# Side-chain swaps in an antibody Fv against a Luteimonas STAS domain-containing protein

The target was a STAS domain-containing protein from Luteimonas: MAVATLDRDLGIEASGALKTALAAHLHAPSVELDAGGVERVHTAGLQVLLAWWQARESAGRQTRWSGCSETLRSAAATLGLATALGLDGLDDTHTHNGEQPS

The starting Fv, with heavy (HC) and light (LC) chains each numbered sequentially: VH: EVQLQESGPGLVKPSETLSLTCTVSGDSISNSALNWIRQPPGRALEWMGYINRSGNTFYSLSLRSRITISRDTSKNQYSLRLSSVTAADTAMYYCALERNGRPLKYYWGQGTTVTVSS VL: DIVLTQSPSSLSASVGDRVTITCRASESLSDDEDVDVHWFQQKPGKAPKLLIYLTSRLQSGVPSRFSGSGSGTDFTLTISSLQPEDFATYYCQQTAYVPLTFGQGTKLEIK

Predicted starting complex, target first:
């Protein structure tokens, strides 16, 4: 099972690097995403992540979160992408922003 | 807490369609994936098929021509249809739900027995 | 389809014994760590219960005497000190490739 650790910055200028990093794992049977360190998020970064996630889902591949910062969760929720990214009900203790799981 | 309950007719005639429902309580199914798994009496577990949170379905090769799995998010339910049943389809039928998380959240229903007999 | 073959099909052991159950896949599932192989315990008349997921991760509420390991084609479930409540049938499952498949099961009897 492959582990993909996301950079702290998923801003506009980081979208190309994100796309390249995720492409290395596109065909892996199982991937675990660690986004506990994500501190900045732009819509373009979320769209890259969503497209990659959905391509994996259409092929029956397993994609899981091992960590997701409150910054990333909040950005996804604001844009209505939380369900599509498997973030609804993701209640765990590794929230990066120091907030407790609800 | 999340709970699953399988329901449907316990007796189905040969050549007819087996139809089961898995009702989920305690949370919405919009972010969940669901397996249908069966177990003939005294036999091993058999994976039948899976519907992921995006609605994509995947089936075992032996059942692919006869099986349909679907969901209705407004009713918080999943459904299984298995057509053209024979005595070999007599089994305990389980639904098993996976949600992303750490630790992994994985729930089994209690199962429902289906007998295929004239 | 990936065929999972468990060994042994059944065994008897005494309380306190170390028990090892193996699961062999018909083709390699991955050379990476934490392969998509899971272990379930099933007691008579009950639904299965997840013990170990992703080869070696212990599910919440499962005693630490249970452990898992493996990669490629070969996976093991180990009970370090067998207890009376461990009488059950154990199944491995792979979810690396569709269709998902279960092993044929291993029935563990306590002497």
């Amino acid at each position: 099972m492959a582990v993909a650790t996301l950079d702290r910055d998923l801003g506009i200028e980081a979208s190309g690097a994100l796309k390249t990093a995720l492409a290395a794992h596109l065909h892996a049977p199982s991937v675990e995403l660690d986004a506990g360190g994500v501190e900045r998020v732009h819509t373009a970064g979320l769209q890259v992540l969503l497209a990659w996630w959905q391509a994996r889902e259409s092929a029956g591949r397993q994609t899981r979160w091992s960590g997701c910062s409150e910054t990333l969760r909040s950005a996804a929720a604001t844009l209505g992408l939380a369900t599509a990214l498997g973030l609804d009900g993701l209640d765990d203790t590794h929230t990066h922003n120091g907030e407790q799981p609800s | 807490e999340v709970q699953l309950q399988e329901s449907g007719p316990g007796l189905v005639k040969p050549s007819e369609t087996l139809s089961l429902t898995c009702t989920v309580s305690g949370d919405s199914i919009s972010n969940s994936a669901l397996n249908w798994i069966r177990q003939p009496p005294g036999r091993a577990l058999e994976w039948m098929g899976y519907i992921n949170r995006s609605g994509n379905t995947f089936y075992s090769l032996s059942l692919r021509s006869r099986i349909t799995i679907s969901r209705d998010t407004s009713k918080n339910q999943y459904s299984l249809r298995l057509s053209s049943v024979t005595a070999a389809d007599t089994a305990m039928y389980y639904c098993a739900l996976e949600r992303n998380g750490r630790p992994l959240k994985y729930y089994w229903g209690q199962g429902t027995t289906v007998t295929v007999s004239s | 389809d990936i065929v999972l073959t468990q060994s042994p099909s059944s065994l008897s052991a005494s309380v306190g014994d170390r028990v090892t159950i193996t699961c062999r896949a018909s083709e390699s599932l991955s050379d990476d760590e934490d392969v998509d192989v899971h272990w379930f315990q099933q007691k008579p008349g009950k639904a299965p219960k997840l013990l170990i997921y992703l080869t070696s991760r212990l599910q919440s509420g499962v005693p630490s005497r249970f452990s898992g390991s493996g990669s490629g084609t070969d996976f093991t479930l180990t009970i370090s000190s067998l207890q009376p409540e461990d009488f059950a049938t154990y199944y491995c499952q792979q979810t690396a490739y569709v269709p998902l498949t279960f092993g044929q099961g291993t029935k563990l009897e306590i002497k």

All structures and outcomes below came from prediction rather than measurement, and real binding may differ.

1. The first variant had threonine in place of LC Tyr97, which rested against target Pro29. With this swap, predicted binding was comparable to that of the parent, the best design so far, which was retained. Threonine made no lasting contact, suggesting that the ring contributed little.

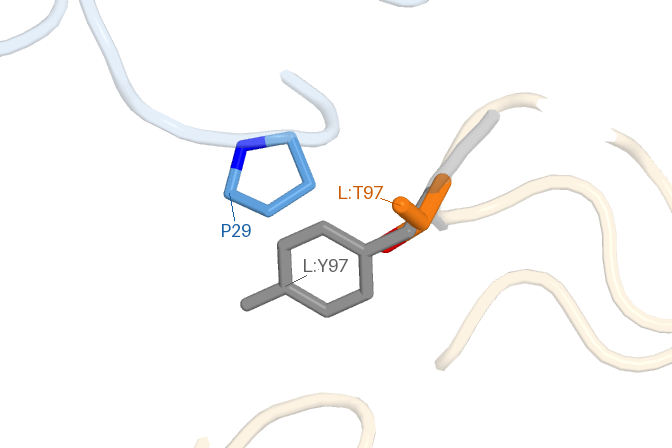
Threonine in place of LC Tyr97 near target Pro29, with the old side chain gray, the new one orange and target residues blue. In every panel, a dashed line is a polar contact in that particular model; the text follows the consensus of the predictions, so the two can differ.

2. Threonine went in place of both HC Asn31 and LC Asp36. The asparagine had touched target Gly86 and hydrogen-bonded to the Asp88 backbone; the aspartate had bonded to target Ser30 and formed a salt bridge with Arg64. Predicted engagement waned, and the parent stayed. The model could not place this variant reliably. Losing the charge pair may have mattered, though either swap could have been responsible.

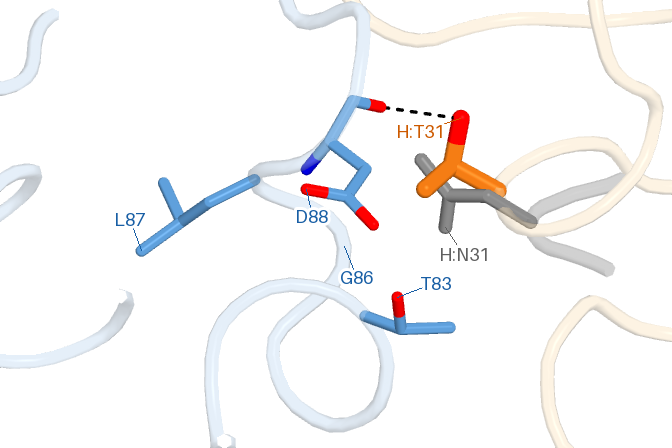
Threonine in place of HC Asn31, near target Gly86 and Asp88.

3. Arginine went in place of HC Asn31, beside target Gly86 and Asp88, and tyrosine in place of HC Ser54, which hydrogen-bonded to target Glu57. The model put affinity far lower than before, and neither swap was kept. No dependable arrangement emerged; perhaps these small polar sites could not accommodate long side chains.

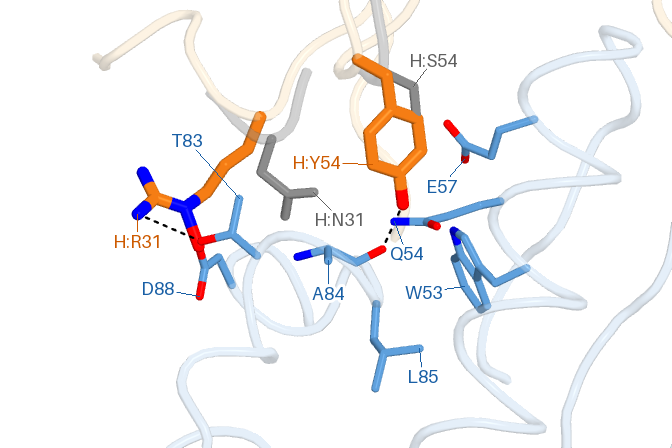
Tyrosine in place of HC Ser54 and arginine in place of HC Asn31, near target Glu57 and Asp88.

4. Alanine went in place of HC Ser30, which grazed target Thr83 and Asp88, and isoleucine in place of HC Phe58, which lay against target Ala59 and Gly60. The change seemed to hurt predicted binding badly and was dropped. The complex was uncertain, but a branched side chain may have substituted poorly for a flat ring.

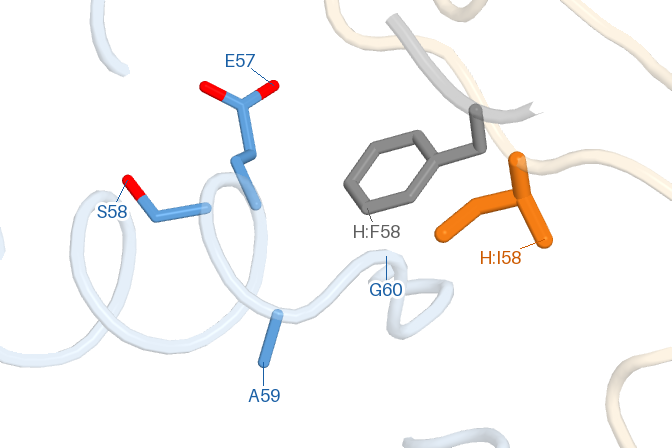
Isoleucine in place of HC Phe58, near target Ala59 and Gly60.

5. This variant had isoleucine in place of LC Asp36, the partner of target Ser30 and Arg64, and tyrosine in place of LC Val98, which brushed target Gly60. Predicted affinity fell sharply, so the parent stood. The model found no convincing fit. Isoleucine could supply neither of aspartate's polar bonds, although tyrosine's bulk might also have interfered.

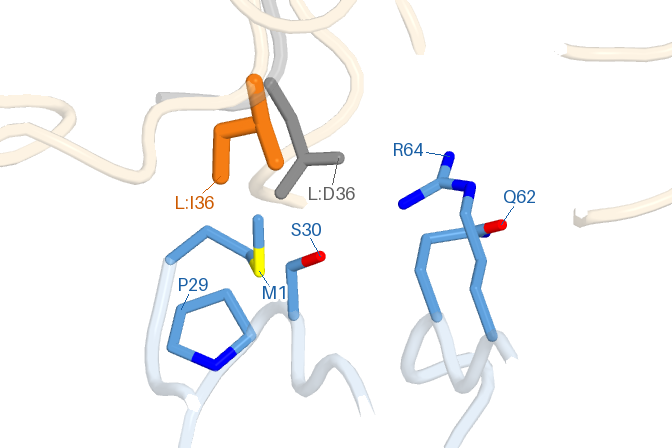
Isoleucine in place of LC Asp36, overlaid on the parent complex near target Ser30 and Arg64.

6. Isoleucine went in place of HC Arg102, which touched target Ser66, and glutamate in place of LC Asp34, which touched target Met1. With both swaps, predicted binding was better, and the variant became the parent. Isoleucine packed against target Glu32, Arg64 and Ser66 and made a backbone hydrogen bond with Trp65. Glutamate took over LC Glu33's backbone bond to target Met1, despite nearing the like-charged target Glu32. HC Asn100 and HC Leu104 gained contacts too, so a closer fit along this target strand may have explained the gain.

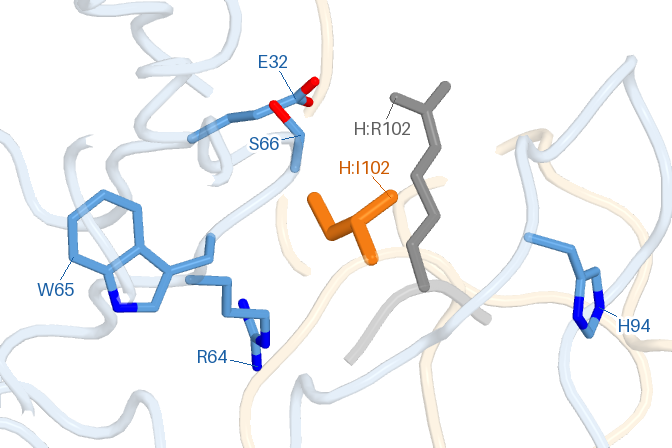
Isoleucine in place of HC Arg102, near target Glu32, Arg64, Trp65 and Ser66.

7. Arginine went in place of HC Ser30, at the fringe of target Thr83 and Asp88, and aspartate in place of LC Tyr97, against target Pro29. Modelled engagement persisted essentially unchanged, and the parent remained. Arginine stayed peripheral and aspartate found no stable partner, suggesting that both positions were tolerant.

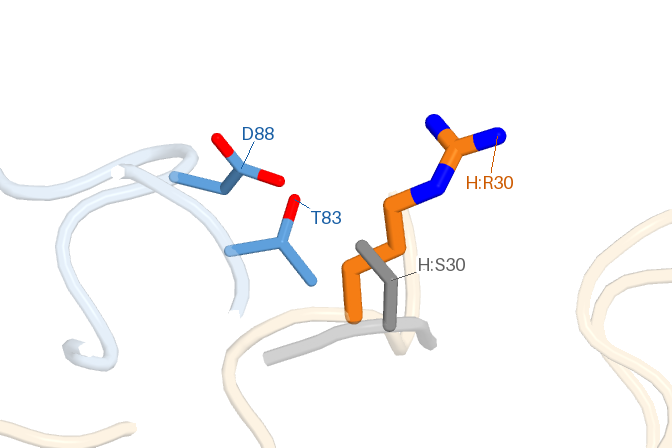
Arginine in place of HC Ser30, near target Thr83 and Asp88.

8. Tyrosine went in place of LC Thr95, which scarcely reached target Gln62 and Arg64, and threonine in place of LC Ala96, which skimmed target Pro29. The model suggested higher affinity than before, and both swaps were carried forward. Tyrosine now packed against target Gln62 and threonine against Pro29, while HC Asn52 and HC Arg53 gained packing elsewhere. Together, the larger side chains probably filled spare room.

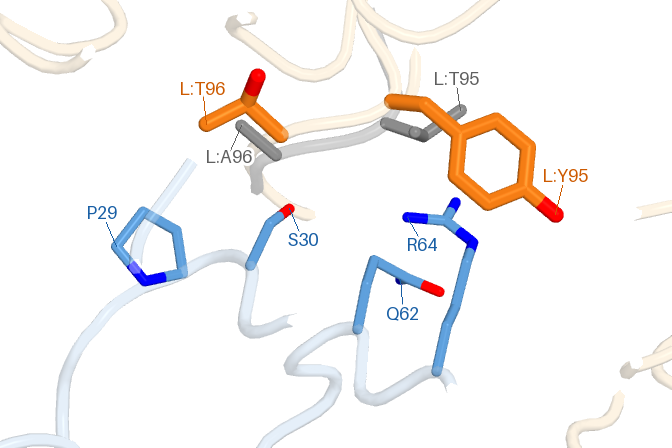
Tyrosine in place of LC Thr95 and threonine in place of LC Ala96, near target Pro29 and Gln62.

9. Aspartate went in place of HC Tyr50, which hydrogen-bonded to target Gln62 and the Gly60 backbone, and alanine in place of LC Val98, now against target Gly60. The change seemed to hurt greatly in the model and was discarded. Aspartate kept the Gln62 bond, but both contacts with Gly60 disappeared and neighboring contacts rearranged. The shorter side chains presumably lacked the reach.

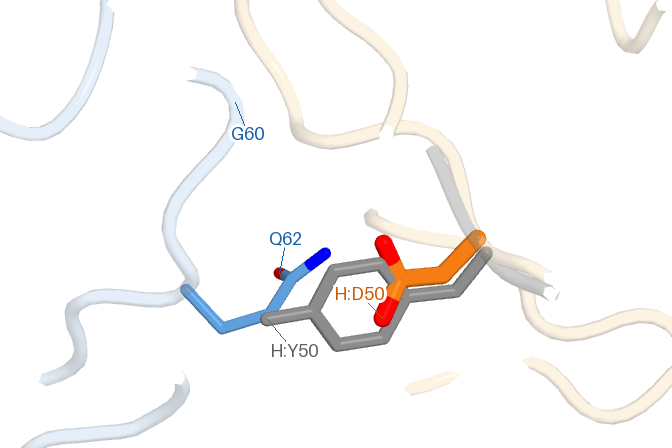
Aspartate in place of HC Tyr50 near target Gly60 and Gln62, with the parent overlaid on the variant complex.

10. Lysine went in place of HC Asn52, which packed against target Glu57 and bonded to its backbone, and alanine in place of LC Asp36, the partner of target Ser30 and Arg64. Predicted affinity went down steeply, and the parent was kept. No trustworthy complex resulted, possibly because two polar anchors had been removed at once.

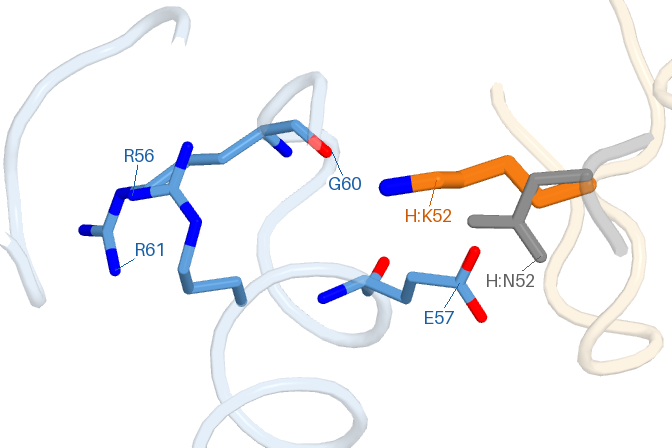
Lysine in place of HC Asn52, overlaid on the parent complex near target Glu57 and Arg61.

11. Leucine went in place of both HC Phe58, against target Ala59 and Gly60, and HC Ile102, then lying along target Trp65, Ser66 and Gly67. With these swaps, binding was expected to be much poorer, and neither was adopted. The variant's placement was unreliable. Both sites remained hydrophobic, so shape probably mattered at one or both.

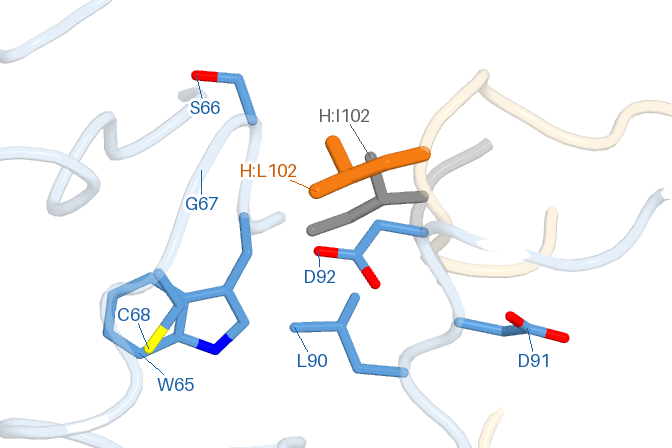
Leucine in place of HC Ile102, near target Trp65, Ser66 and Gly67.

12. Threonine went in place of HC Asn31, which bonded to the target backbone at Gly86 and Asp88, and serine in place of HC Arg53. The arginine had touched target Trp53 and Gly86, paired with Glu57 and bonded to the Ala84 backbone. Predicted engagement waned markedly, leaving the parent standing. Threonine kept the Asp88 bond and serine bonded to Glu57, but the Fv shifted and HC Tyr50 and HC Asn100 lost hydrogen bonds. Lost bulk or the missing Gly86 bond may have unsettled it.

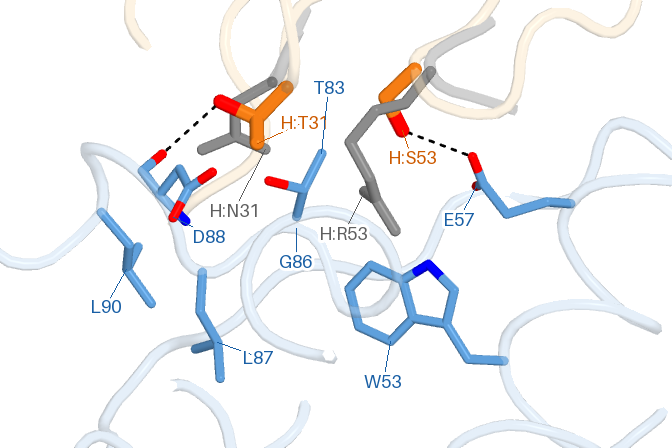
Threonine in place of HC Asn31 and serine in place of HC Arg53, near target Glu57, Gly86 and Asp88.

13. The sole swap was histidine in place of HC Asn52, which bonded to the target Glu57 backbone. The model left affinity far lower than before, and the swap was rejected. Histidine still touched Glu57 but lost the bond, and HC Ser54 lost its bonds to that residue too. The ring apparently disrupted a network that suited the compact amide.

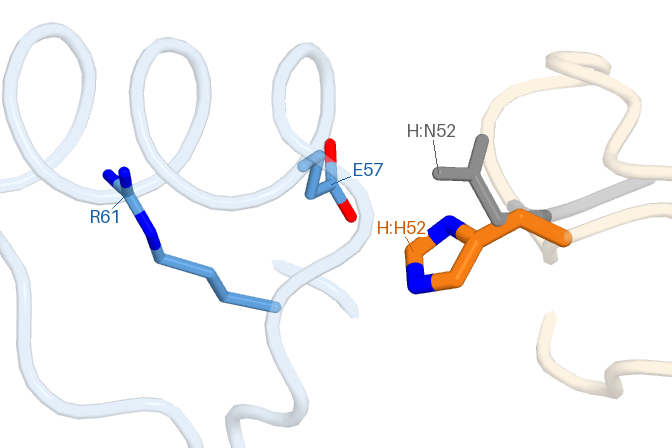
Histidine in place of HC Asn52, near target Glu57 and Arg61.

14. Tyrosine went in place of HC Asn52, at target Glu57, and glutamine in place of HC Ile102, along target Trp65 to Gly67. The change seemed to hurt predicted binding severely and was set aside. Tyrosine bonded to target Gln62 and the Arg61 backbone, and glutamine to Glu32, but glutamine packed only against Ser66 and HC Ser54 loosened from target Glu57. New hydrogen bonds apparently could not offset the poorer fit.

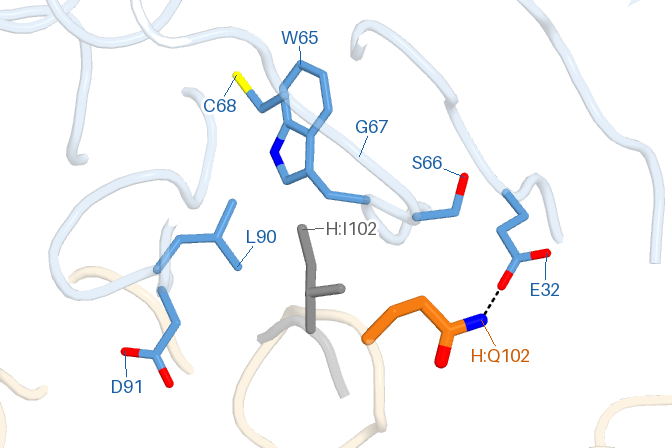
Glutamine in place of HC Ile102, near target Glu32, Trp65 and Ser66.

15. Glutamine went in place of HC Tyr50, bonded to target Gly60 and Gln62, and threonine in place of HC Gly101, which grazed target Trp65 and Leu90. Predicted affinity stayed about the same, as did the parent. Glutamine lost both bonds, threonine made only glancing contacts, and HC Asn100 now bonded to target Trp65 through its own backbone. These contacts did not readily explain the neutral result.

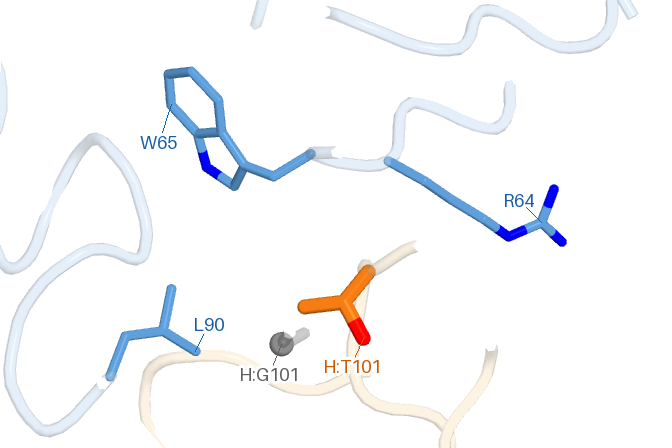
Threonine in place of HC Gly101, near target Arg64, Trp65 and Leu90.

16. This variant had only asparagine in place of HC Phe58, which covered target Ala59 and Gly60. With that swap, binding was likely to be far poorer, and the parent was retained. Asparagine hardly reached Gly60, the Fv moved, and HC Tyr50 lost its bond to target Gln62. Consistent with the isoleucine and leucine variants, the flat ring appeared to steady the complex.

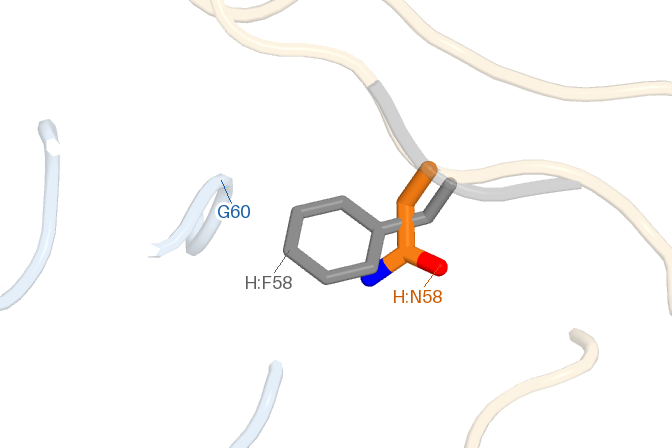
Asparagine in place of HC Phe58 near target Gly60, with the parent overlaid on the variant complex.

17. Glutamine went in place of HC Tyr50, the partner of target Gly60 and Gln62, this time alone. Computed engagement waned, and the swap was dropped. Both hydrogen bonds vanished, as did HC Asn52's packing against target Glu57. Tyrosine's reach thus seemed useful, and threonine at HC position 101 may have compensated for its loss in variant 15.

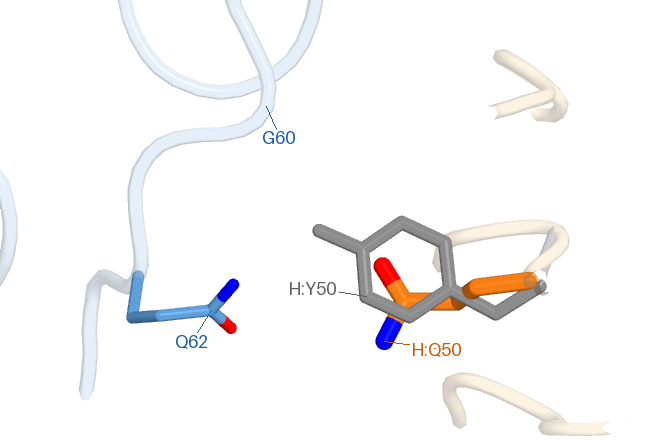
Glutamine in place of HC Tyr50, near target Gly60 and Gln62.

18. Leucine went in place of HC Arg53, which contacted target Trp53, Ala84 and Gly86 and formed a salt bridge with Glu57. The model suggested higher affinity than before, and this variant became the parent. Leucine packed against Gly86 and bonded to Glu57 through its own backbone. The salt bridge was therefore dispensable in the model; leucine perhaps offered bulk that serine lacked, with less flexibility than arginine.

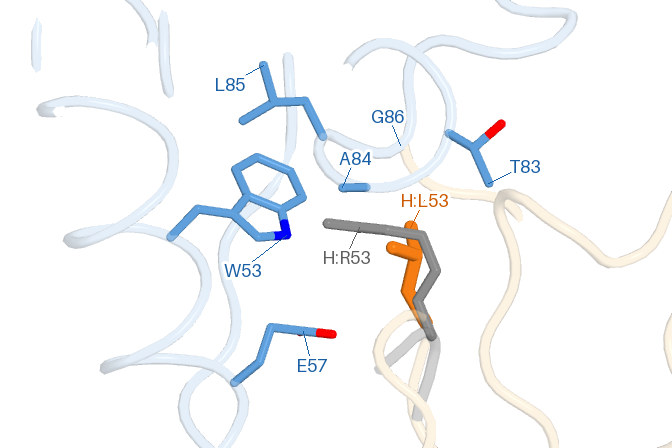
Leucine in place of HC Arg53, near target Trp53, Glu57 and Gly86.

Variant 18 was the best overall, with a confidently modelled interface and far better predicted binding than the start. It carried HC Leu53, HC Ile102, LC Glu34, LC Tyr95 and LC Thr96.

The final sequences: VH: EVQLQESGPGLVKPSETLSLTCTVSGDSISNSALNWIRQPPGRALEWMGYINLSGNTFYSLSLRSRITISRDTSKNQYSLRLSSVTAADTAMYYCALERNGIPLKYYWGQGTTVTVSS VL: DIVLTQSPSSLSASVGDRVTITCRASESLSDDEEVDVHWFQQKPGKAPKLLIYLTSRLQSGVPSRFSGSGSGTDFTLTISSLQPEDFATYYCQQYTYVPLTFGQGTKLEIK

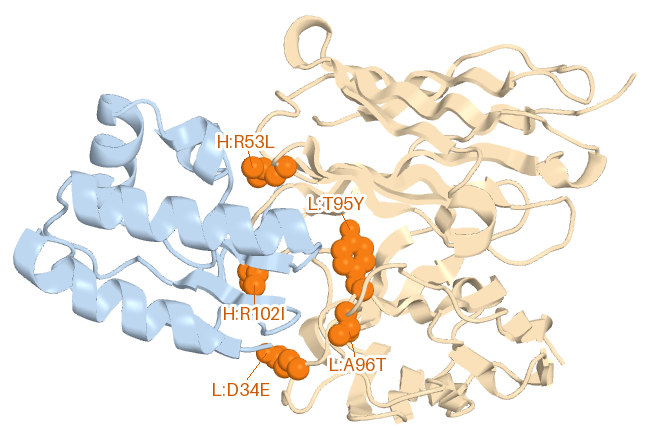
The final complex, with the target pale blue, the binder pale orange and side chains that differ from the start as orange spheres.

Against this target, the predictions favored compact polar residues at Glu57, supplied by HC Asn52 and HC Ser54, with hydrophobic HC Leu53 against target Gly86. They favored a flat ring, HC Phe58, over target Ala59 and Gly60, and a long hydrogen-bonding side chain, HC Tyr50, reaching target Gly60 and Gln62. Target Arg64 paired with the acidic HC Glu98 and LC Asp36. On evidence from paired swaps only, the predictions also favored keeping LC Asp36 and HC Asn31, with branched HC Ile102 along target Arg64 to Ser66 and fuller side chains at LC positions 95 and 96. HC Ser30 and LC Tyr97 appeared tolerant. The swaps to avoid were those that enlarged HC Asn52, removed the HC Phe58 ring, shortened HC Tyr50 alone or, less certainly, neutralized LC Asp36.